# Nanobody design review: a PilZ domain-containing protein

A tryptophan, the only one in the binding site, lay on a β-strand of the target, a PilZ domain-containing protein from Sphingomonadaceae. The starting nanobody reached it with CDR3, while CDR2 covered a mostly nonpolar patch of strand residues. All structures and binding outcomes here were computed, not measured.

Target sequence: MIEQTVPYALAAEEDRCAPRFDVHIPSILRPSGEAGFKVIVTNLSVAGFACDVVTGMRAGARCWLTLPGLSGLQAEIVWNNHGAVGGAFSNLINEAVLATIVARYRTGG

Starting nanobody: QVQLQESGGGLVQPGGSLTLSCAASGYTSRIYSMGWFRQAPGKENEGVAAIHLSFGITTYADSVKGRFTISRDNAKDTVYLRMNSLKPEDTAIYYCASKTYDPRDRYRYAYWGQGTQVTVSS

Modelled complex:
């Protein structure tokens, strides 16, 4: 059984169906066991995020993402490419909370 | 239709300093992030530093933290990489790259300069 990949792939596939929003949100990304650092979240859904960051974090890395006004959200890195990372949240964000954040930080306006 | 031009590369001794510049031209109002990447002979391209042009948030590769600083001018169409305490391992072609608000280019640096050589050698 591809234990880590299968649960992770199911979350990623569900995220593929969830609405994603282009945003620019100043946030804190904290790899587990390390100090956090500032990033810009550039894409957000109830299930996941992408952010601009130059980092060595690999897929499978555990981390915490702190969006403005929220407690840290537990997540796992899914990909690291071209100076950005994508991650999946361990628990979905409440849709009303997501809508509020997106309304404030949505790009393309 | 964004064009990037690097300058400031050259030969420097170990422990020395250089500052690279990258000037953006063309449709620059849509650029939101600029960064530096490097490629050493026989190695894959790696990210060095990036800056978000509106928020000023910077990120760095672990191998350069504390030695390199990325910054931007007031007009936000030129970025700089100040490189201090240079090591032979920093020898590479350094590329400037930019991201824009184009959904086709989501999550990637779509525009790249031609590169500038940095050589750290005695």
């Amino acid at each position: 059984m591809i234990e880590q990949t299968v649960p992770y792939a199911l979350a990623a596939e569900e995220d593929r169906c969830a609405p994603r929003f282009d945003v620019h949100i100043p946030s804190i990304l904290r790899p587990s066991g390390e100090a956090g650092f500032k990033v810009i979240v550039t894409n957000l859904s109830v299930a996941g995020f992408a952010c601009d960051v130059v980092t060595g974090m690999r897929a499978g890395a555990r981390c915490w993402l702190t969006l403005p006004g929220l407690s840290g959200l537990q997540a796992e890195i899914v990909w690291n490419n071209h100076g950005a990372v994508g991650g999946a949240f361990s628990n979905l964000i409440n849709e009303a909370v997501l809508a509020t954040i997106v309304a404030r930080y949505r790009t393309g306006g | 239709q964004v064009q990037l031009q690097e300058s400031g590369g050259g030969l420097v001794q170990p422990g020395g300093s250089l500052t690279l510049s990258c000037a953006a031209s063309g449709y620059t109002s849509r650029i939101y992030s600029m960064g530096w990447f490097r490629q050493a002979p026989g190695k894959e391209n790696e990210g060095v530093a990036a800056i978000h042009l509106s928020f000023g948030i910077t990120t760095y590769a672990d191998s350069v933290k504390g030695r390199f600083t990325i910054s931007r001018d007031n007009a936000k169409d030129t970025v700089y990489l100040r490189m201090n305490s240079l090591k032979p391992e920093d020898t590479a072609i350094y590329y400037c790259a930019s991201k824009t608000y184009d959904p086709r280019d989501r999550y990637r640096y779509a525009y790249w300069g031609q590169g500038t050589q940095v050589t750290v050698s005695s």

Numbering runs sequentially along each chain, without an antibody scheme. Every mutation was made in the binder, on the best design up to that point, called the parent sequence.

## R106K

R106 in CDR3 formed a salt bridge with target D22. Following R106K, the binder was predicted to bind more weakly, and it had no reliable pose. Lysine keeps the charge, so its shorter reach may have mattered in this parent sequence, but there were no contacts to confirm that.

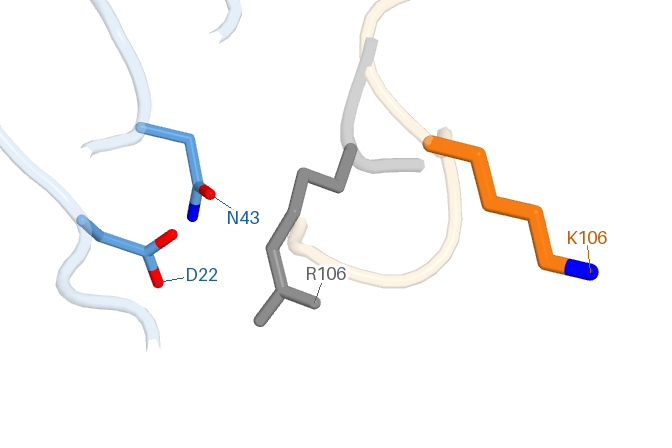
R106K beside target D22 and N43, with the old side chain gray, the new one orange and target residues blue. In every panel, a dashed line is a polar contact in that particular model; only those that persist from model to model count as bonds in the text.

## H52Y

H52 in CDR2 hydrogen-bonded to target H24 and rested against target I40. Modelling placed H52Y below the parent sequence. The binder could not be positioned with confidence; the larger tyrosine may have been unable to reproduce histidine's hydrogen-bond geometry.

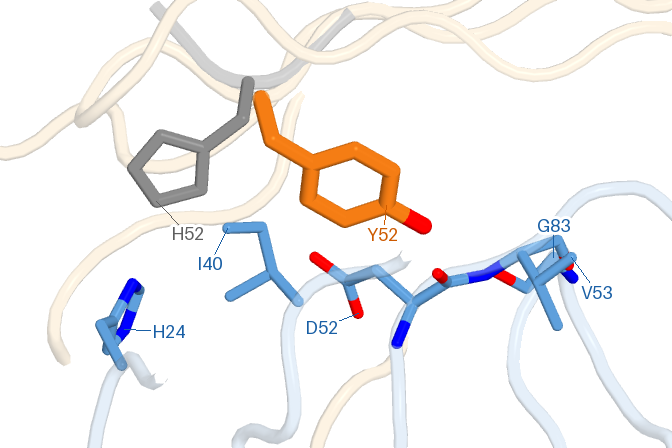
H52Y laid onto the parent pose, with target H24, I40, D52, V53 and G83.

## F55V

The ring of F55 in CDR2 covered target H24, P26 and I40. Computationally, the binder carrying F55V bound less favorably than the parent sequence. No dependable pose emerged, perhaps because valine was too short to span that patch.

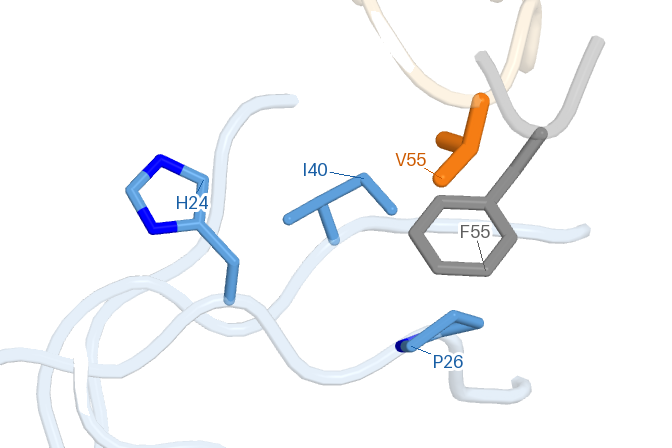
F55V with target H24, P26 and I40.

## F55G

F55G removed the same side chain from target H24, P26 and I40 altogether. Predicted binding was weaker, and the pose was uncertain. Glycine presumably gave up the ring's packing and may also have loosened the loop.

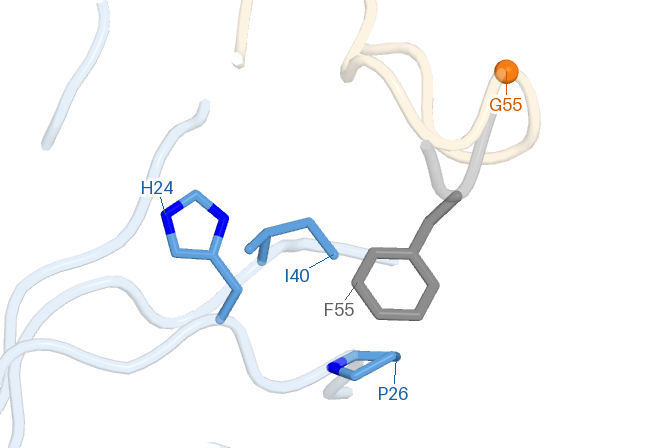
F55G laid onto the parent pose, with target H24, P26 and I40.

## T59V

T59 in CDR2 lay against target V53 and V54 and hydrogen-bonded to the V54 backbone. The prediction put T59V below the parent sequence, with no trustworthy pose. Valine has threonine's shape without its hydroxyl, which suggested that the hydrogen bond mattered.

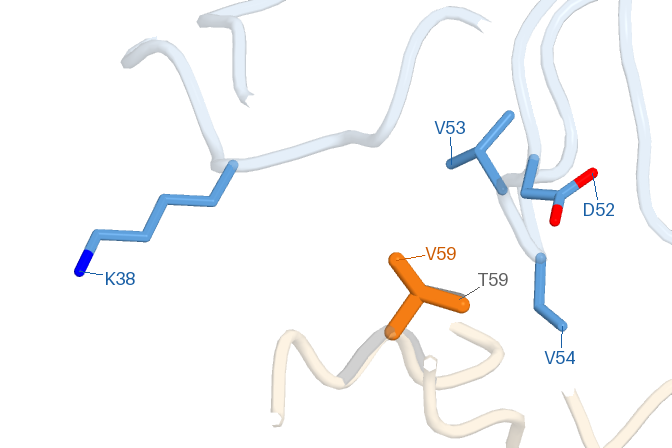
T59V laid onto the parent pose, with target K38, D52, V53 and V54.

## S33T

S33 in CDR1 only grazed target D52. Computationally, the S33T binder bound far more favorably than the parent sequence, and the mutation was carried forward.

T33 hydrogen-bonded to target D52 and packed against it, although binder F37 lost its contact with target H82. Threonine's extra methyl group probably added packing while holding the hydroxyl toward the carboxylate.

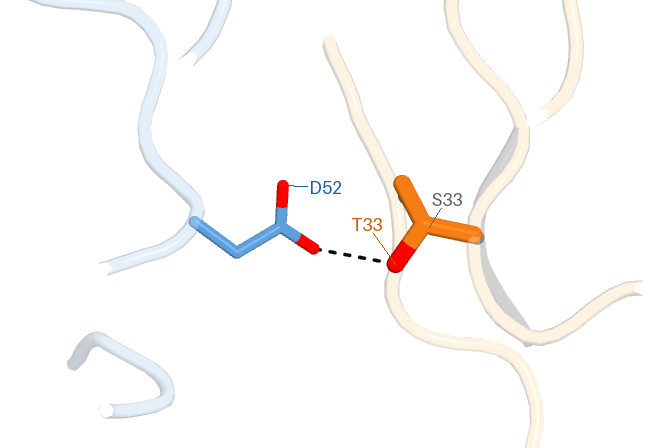
S33T with target D52.

## T58A

T58 in CDR2 made only a glancing contact with target K38. Following T58A, the binder was predicted to bind more strongly, and the mutation joined S33T in the parent sequence.

A58 touched that lysine just as lightly, while binder Y109 gained packing against target Q4. The local contacts did not explain the gain, which may have come from a subtle change in how the binder sat.

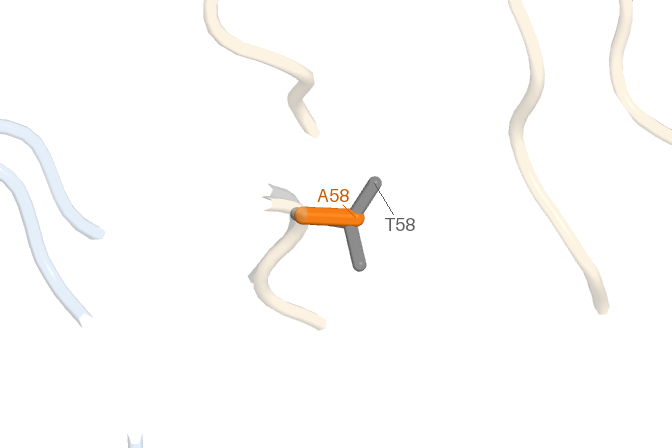
T58A, with no target residue close enough to be drawn.

## F55Y

F55Y added a hydroxyl to the ring lying over target H24, P26 and I40. Modelling ranked it below the parent sequence. Y55 kept those contacts and added a hydrogen bond to the target H24 backbone. That bond may not have repaid the cost of stripping water from the hydroxyl.

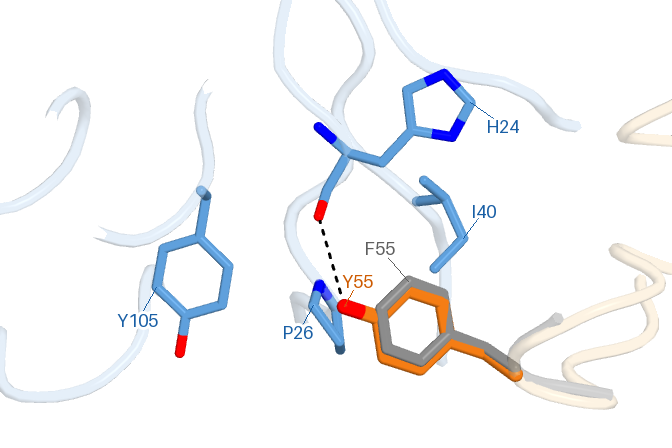
F55Y with target H24, P26, I40 and Y105.

## Y107D

Y107 in CDR3 packed against target N43, A50 and the tryptophan, W79. It also hydrogen-bonded to N43 and, through its backbone, to target N81. Computationally, the Y107D binder bound comparably to the parent sequence, which was retained.

D107 kept the W79 contact and the N81 bond and formed a hydrogen bond to target T42. The new bond may have offset the losses, which included binder N45 against target I2 and binder Y109 against target Q4.

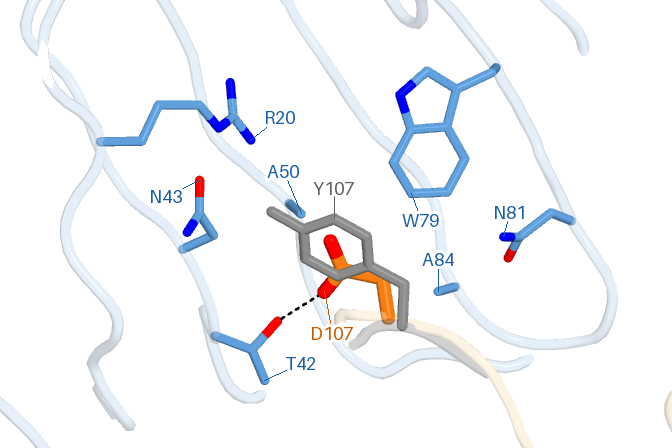
Y107D with target R20, T42, N43, A50, W79, N81 and A84.

## D105Y

D105 in CDR3 had no stable contact with the target. Following D105Y, predicted binding was stronger, and the parent sequence now carried S33T, T58A and D105Y.

The new tyrosine had no stable contact either, but binder W112 gained packing against target Q4. The effect was presumably indirect, through loop shape or the removal of a negative charge.

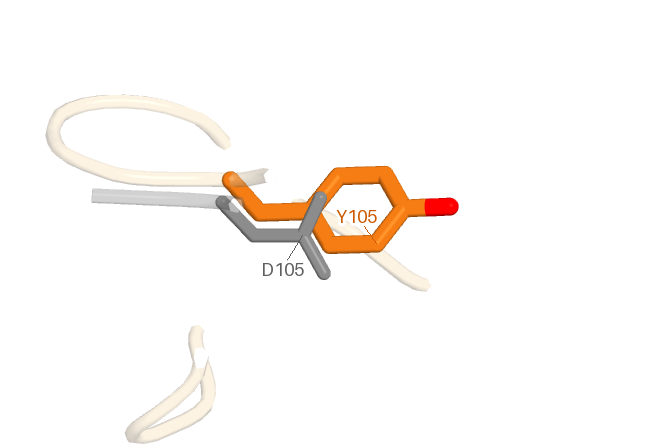
D105Y, with no target residue close enough to be drawn.

## F55A

F55A put a methyl group in place of the ring contacting target H24, P26 and I40. The prediction placed it far below the parent sequence.

A55 merely brushed I40, and binder Y95 and Y109 lost their packing against target I2 and Q4, respectively. As with valine and glycine, the side chain seemed too small to cover the patch.

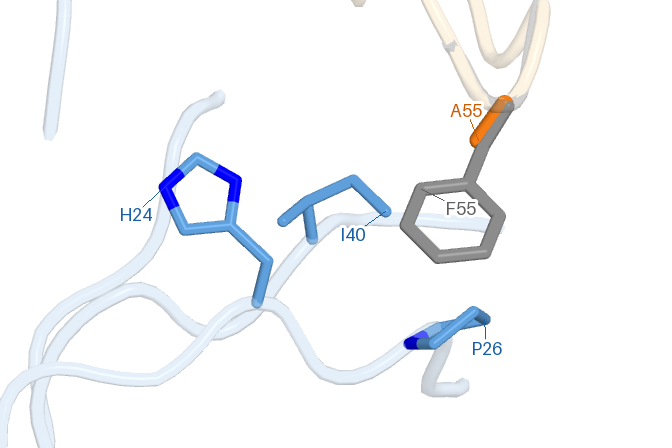
F55A with target H24, P26 and I40.

## Y107T

In this parent sequence, binder Y107 lay against target N43, A50 and W79 and made its backbone bond to target N81. Computationally, the Y107T binder bound far less favorably.

T107 kept only the W79 contact. Binder N45 and Y95 also came away from target I2, and binder R108 from target V6. Unlike aspartate, threonine neither preserved the N81 bond nor gained a new one, which may explain the difference.

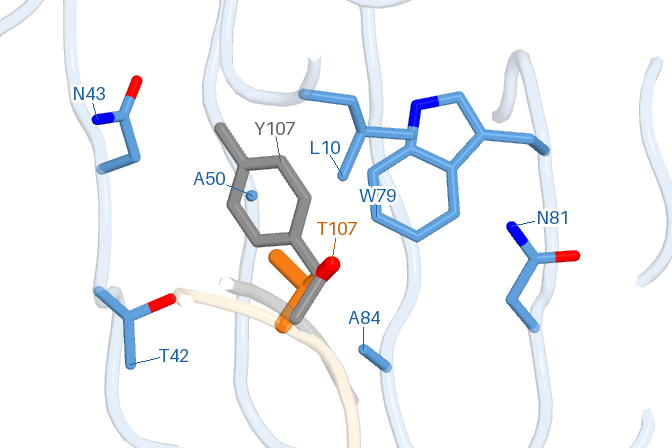
Y107T with target L10, T42, N43, A50, W79, N81 and A84.

## H52I

H52I replaced the binder histidine that bonded to target H24 and touched target I40. The binder was predicted to bind far more weakly, and no reliable pose was found. Isoleucine's side chain cannot hydrogen-bond; together with H52Y, this suggested a need for both histidine's size and its polarity.

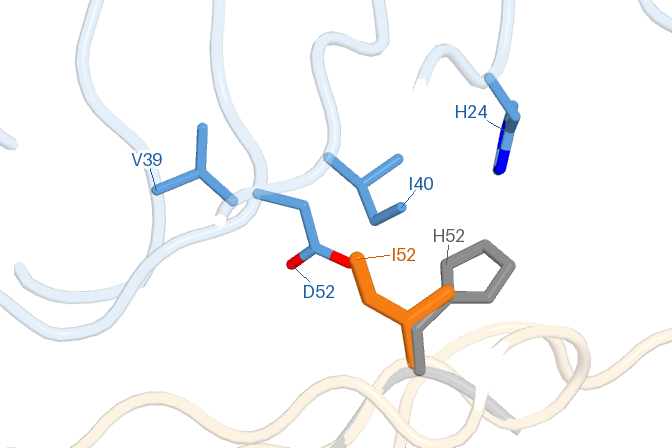
H52I laid onto the parent pose, with target H24, V39, I40 and D52.

## K99Q

K99 in CDR3 packed against target D52, formed a salt bridge with it and hydrogen-bonded to the target G83 backbone. Modelling put K99Q far below the parent sequence.

Q99 still touched and hydrogen-bonded to D52, but the salt bridge and G83 bond were gone. The pose shifted, breaking contacts of binder I57, R108 and Y109 with target P26, V6 and Q4, respectively. A neutral hydrogen bond apparently could not replace the charge pair.

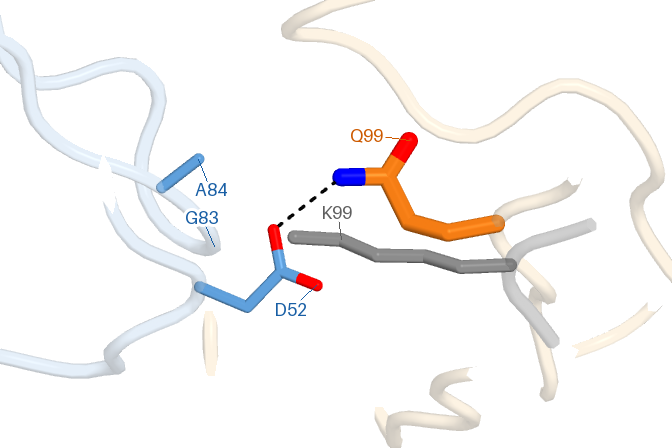
K99Q with target D52, G83 and A84.

## Y32R

Y32 in CDR1 rested against target H24. Computationally, the binder carrying Y32R bound far less favorably than the parent sequence.

R32 kept that contact and gained a salt bridge to target D52. However, binder T33, T59 and Y95 lost packing against target D52, F37 and I2, respectively. Arginine may have crowded an aspartate already engaged by binder T33 and K99.

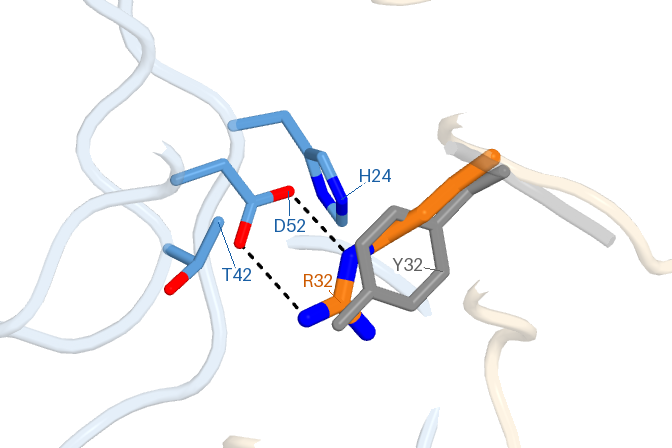
Y32R with target H24, T42 and D52.

## Y107V

Y107V replaced the tyrosine that contacted target N43, A50, W79 and N81. Predicted binding was far weaker, and the binder's placement was uncertain. Valine, like threonine, branches next to the backbone and may have disfavored the conformation needed for the N81 bond.

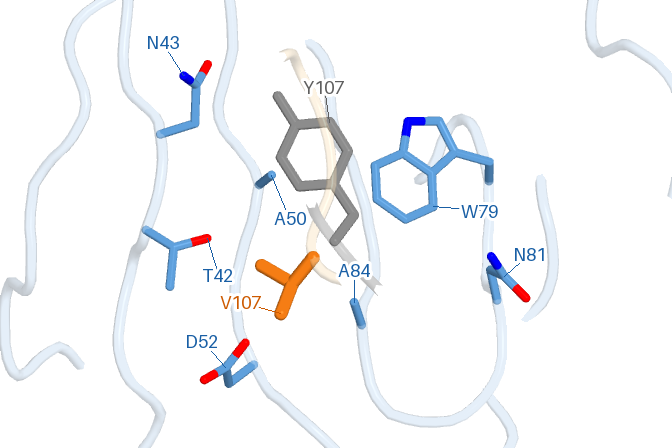
Y107V with target T42, N43, A50, D52, W79, N81 and A84.

## T59V revisited

Binder T59 now touched target F37 as well as V53 and V54, and still bonded to the V54 backbone. The prediction again placed T59V below the parent sequence.

The binder shifted, leaving V59 against target C17 and L92. Binder T33, F37 and N45 lost packing against target D52, H82 and I2, respectively. The threonine hydroxyl had probably helped hold CDR2 in register.

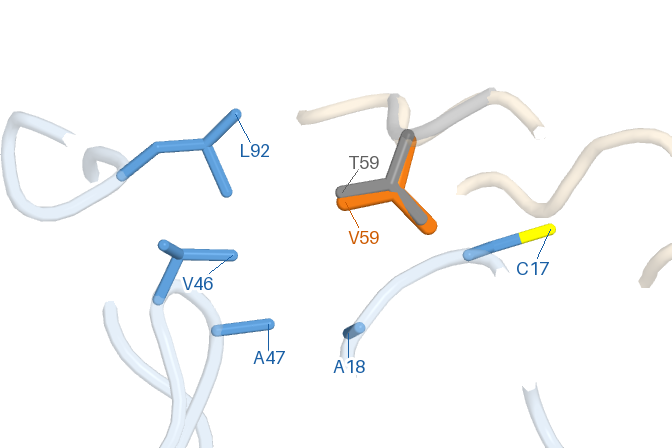
T59V with target C17, A18, V46, A47 and L92, the parent binder laid onto the variant's pose.

## R106K revisited

Binder R106 still formed its salt bridge with target D22. Computationally, the R106K binder this time bound comparably to the parent sequence, which was retained.

K106 kept the salt bridge, although binder F37 lost target H82, and binder N45 and Y95 lost target I2. The mutations accumulated since the start may have steadied the complex enough to accommodate lysine.

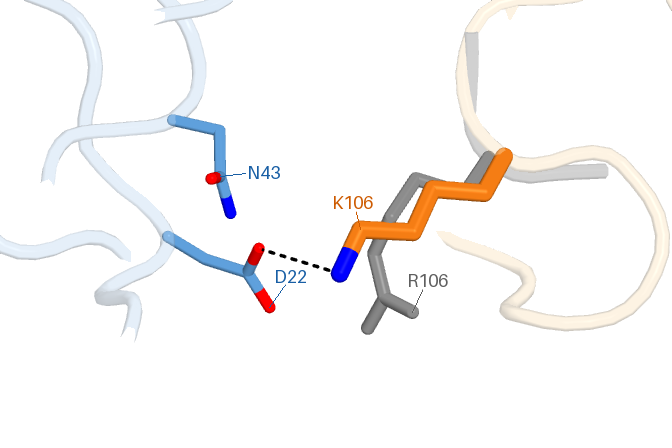
R106K with target D22 and N43.

## Y107W

Y107W enlarged the binder residue that packed against target N43, A50 and W79 and bonded to target N81. Following this mutation, the binder was predicted to bind far more weakly.

W107 kept the packing but lost the backbone bond, and binder R108 and W112 came away from target V6 and Q4, respectively. The bulkier ring may have pushed the loop out of position.

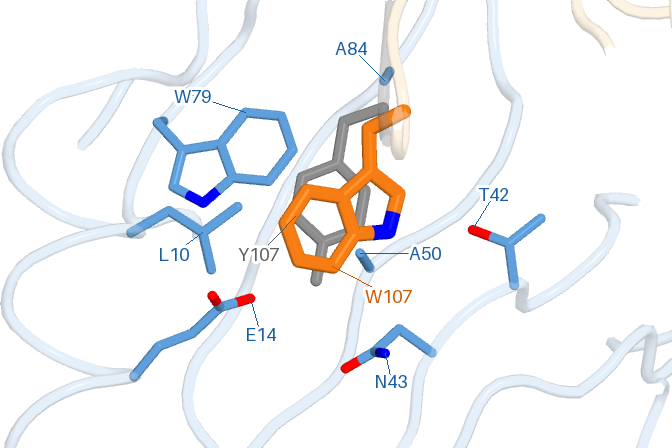
Y107W with target L10, E14, T42, N43, A50, W79 and A84.

## The design carrying S33T, T58A and D105Y

The best design overall combined S33T, T58A and D105Y. It was predicted to bind far more strongly than the starting nanobody, with a confidently modelled interface.

Final nanobody: QVQLQESGGGLVQPGGSLTLSCAASGYTSRIYTMGWFRQAPGKENEGVAAIHLSFGIATYADSVKGRFTISRDNAKDTVYLRMNSLKPEDTAIYYCASKTYDPRYRYRYAYWGQGTQVTVSS

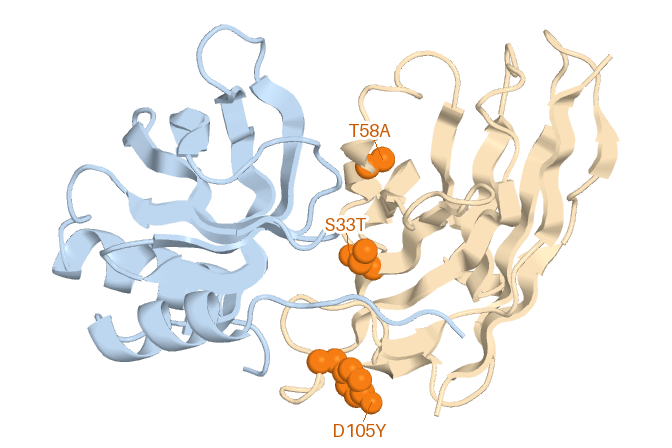
The whole final complex, with the target pale blue, the binder pale orange and the S33T, T58A and D105Y side chains as orange spheres.

## What this target wanted from a binder

At target D52, the predictions favored a lysine at binder position 99 for the salt bridge and a threonine at 33 for a well-packed hydrogen bond. Over target H24, P26 and I40, they favored histidine at 52 and phenylalanine at 55, with tyrosine at 32 also meeting H24. Binder I57 shared this patch but was never varied. Threonine at 59 suited the target V54 backbone, and a positive charge at 106 met target D22, with arginine the safer choice.

Beside target W79, the predictions favored residues at binder position 107 that preserved the backbone bond to target N81: tyrosine, or aspartate in the one parent sequence where it was tried. Alanine at 58 and tyrosine at 105 seemed to help indirectly. Each came with new packing against target Q4, although some contacts with the target's N-terminal segment were lost in other designs at no clear cost.

The predictions argued against shrinking or hydroxylating binder F55, putting tyrosine or isoleucine at 52, removing the hydroxyl at 59 or the charge at 99, introducing arginine at 32, and placing β-branched residues or tryptophan at 107. An added hydrogen bond or salt bridge was not enough by itself to improve predicted binding.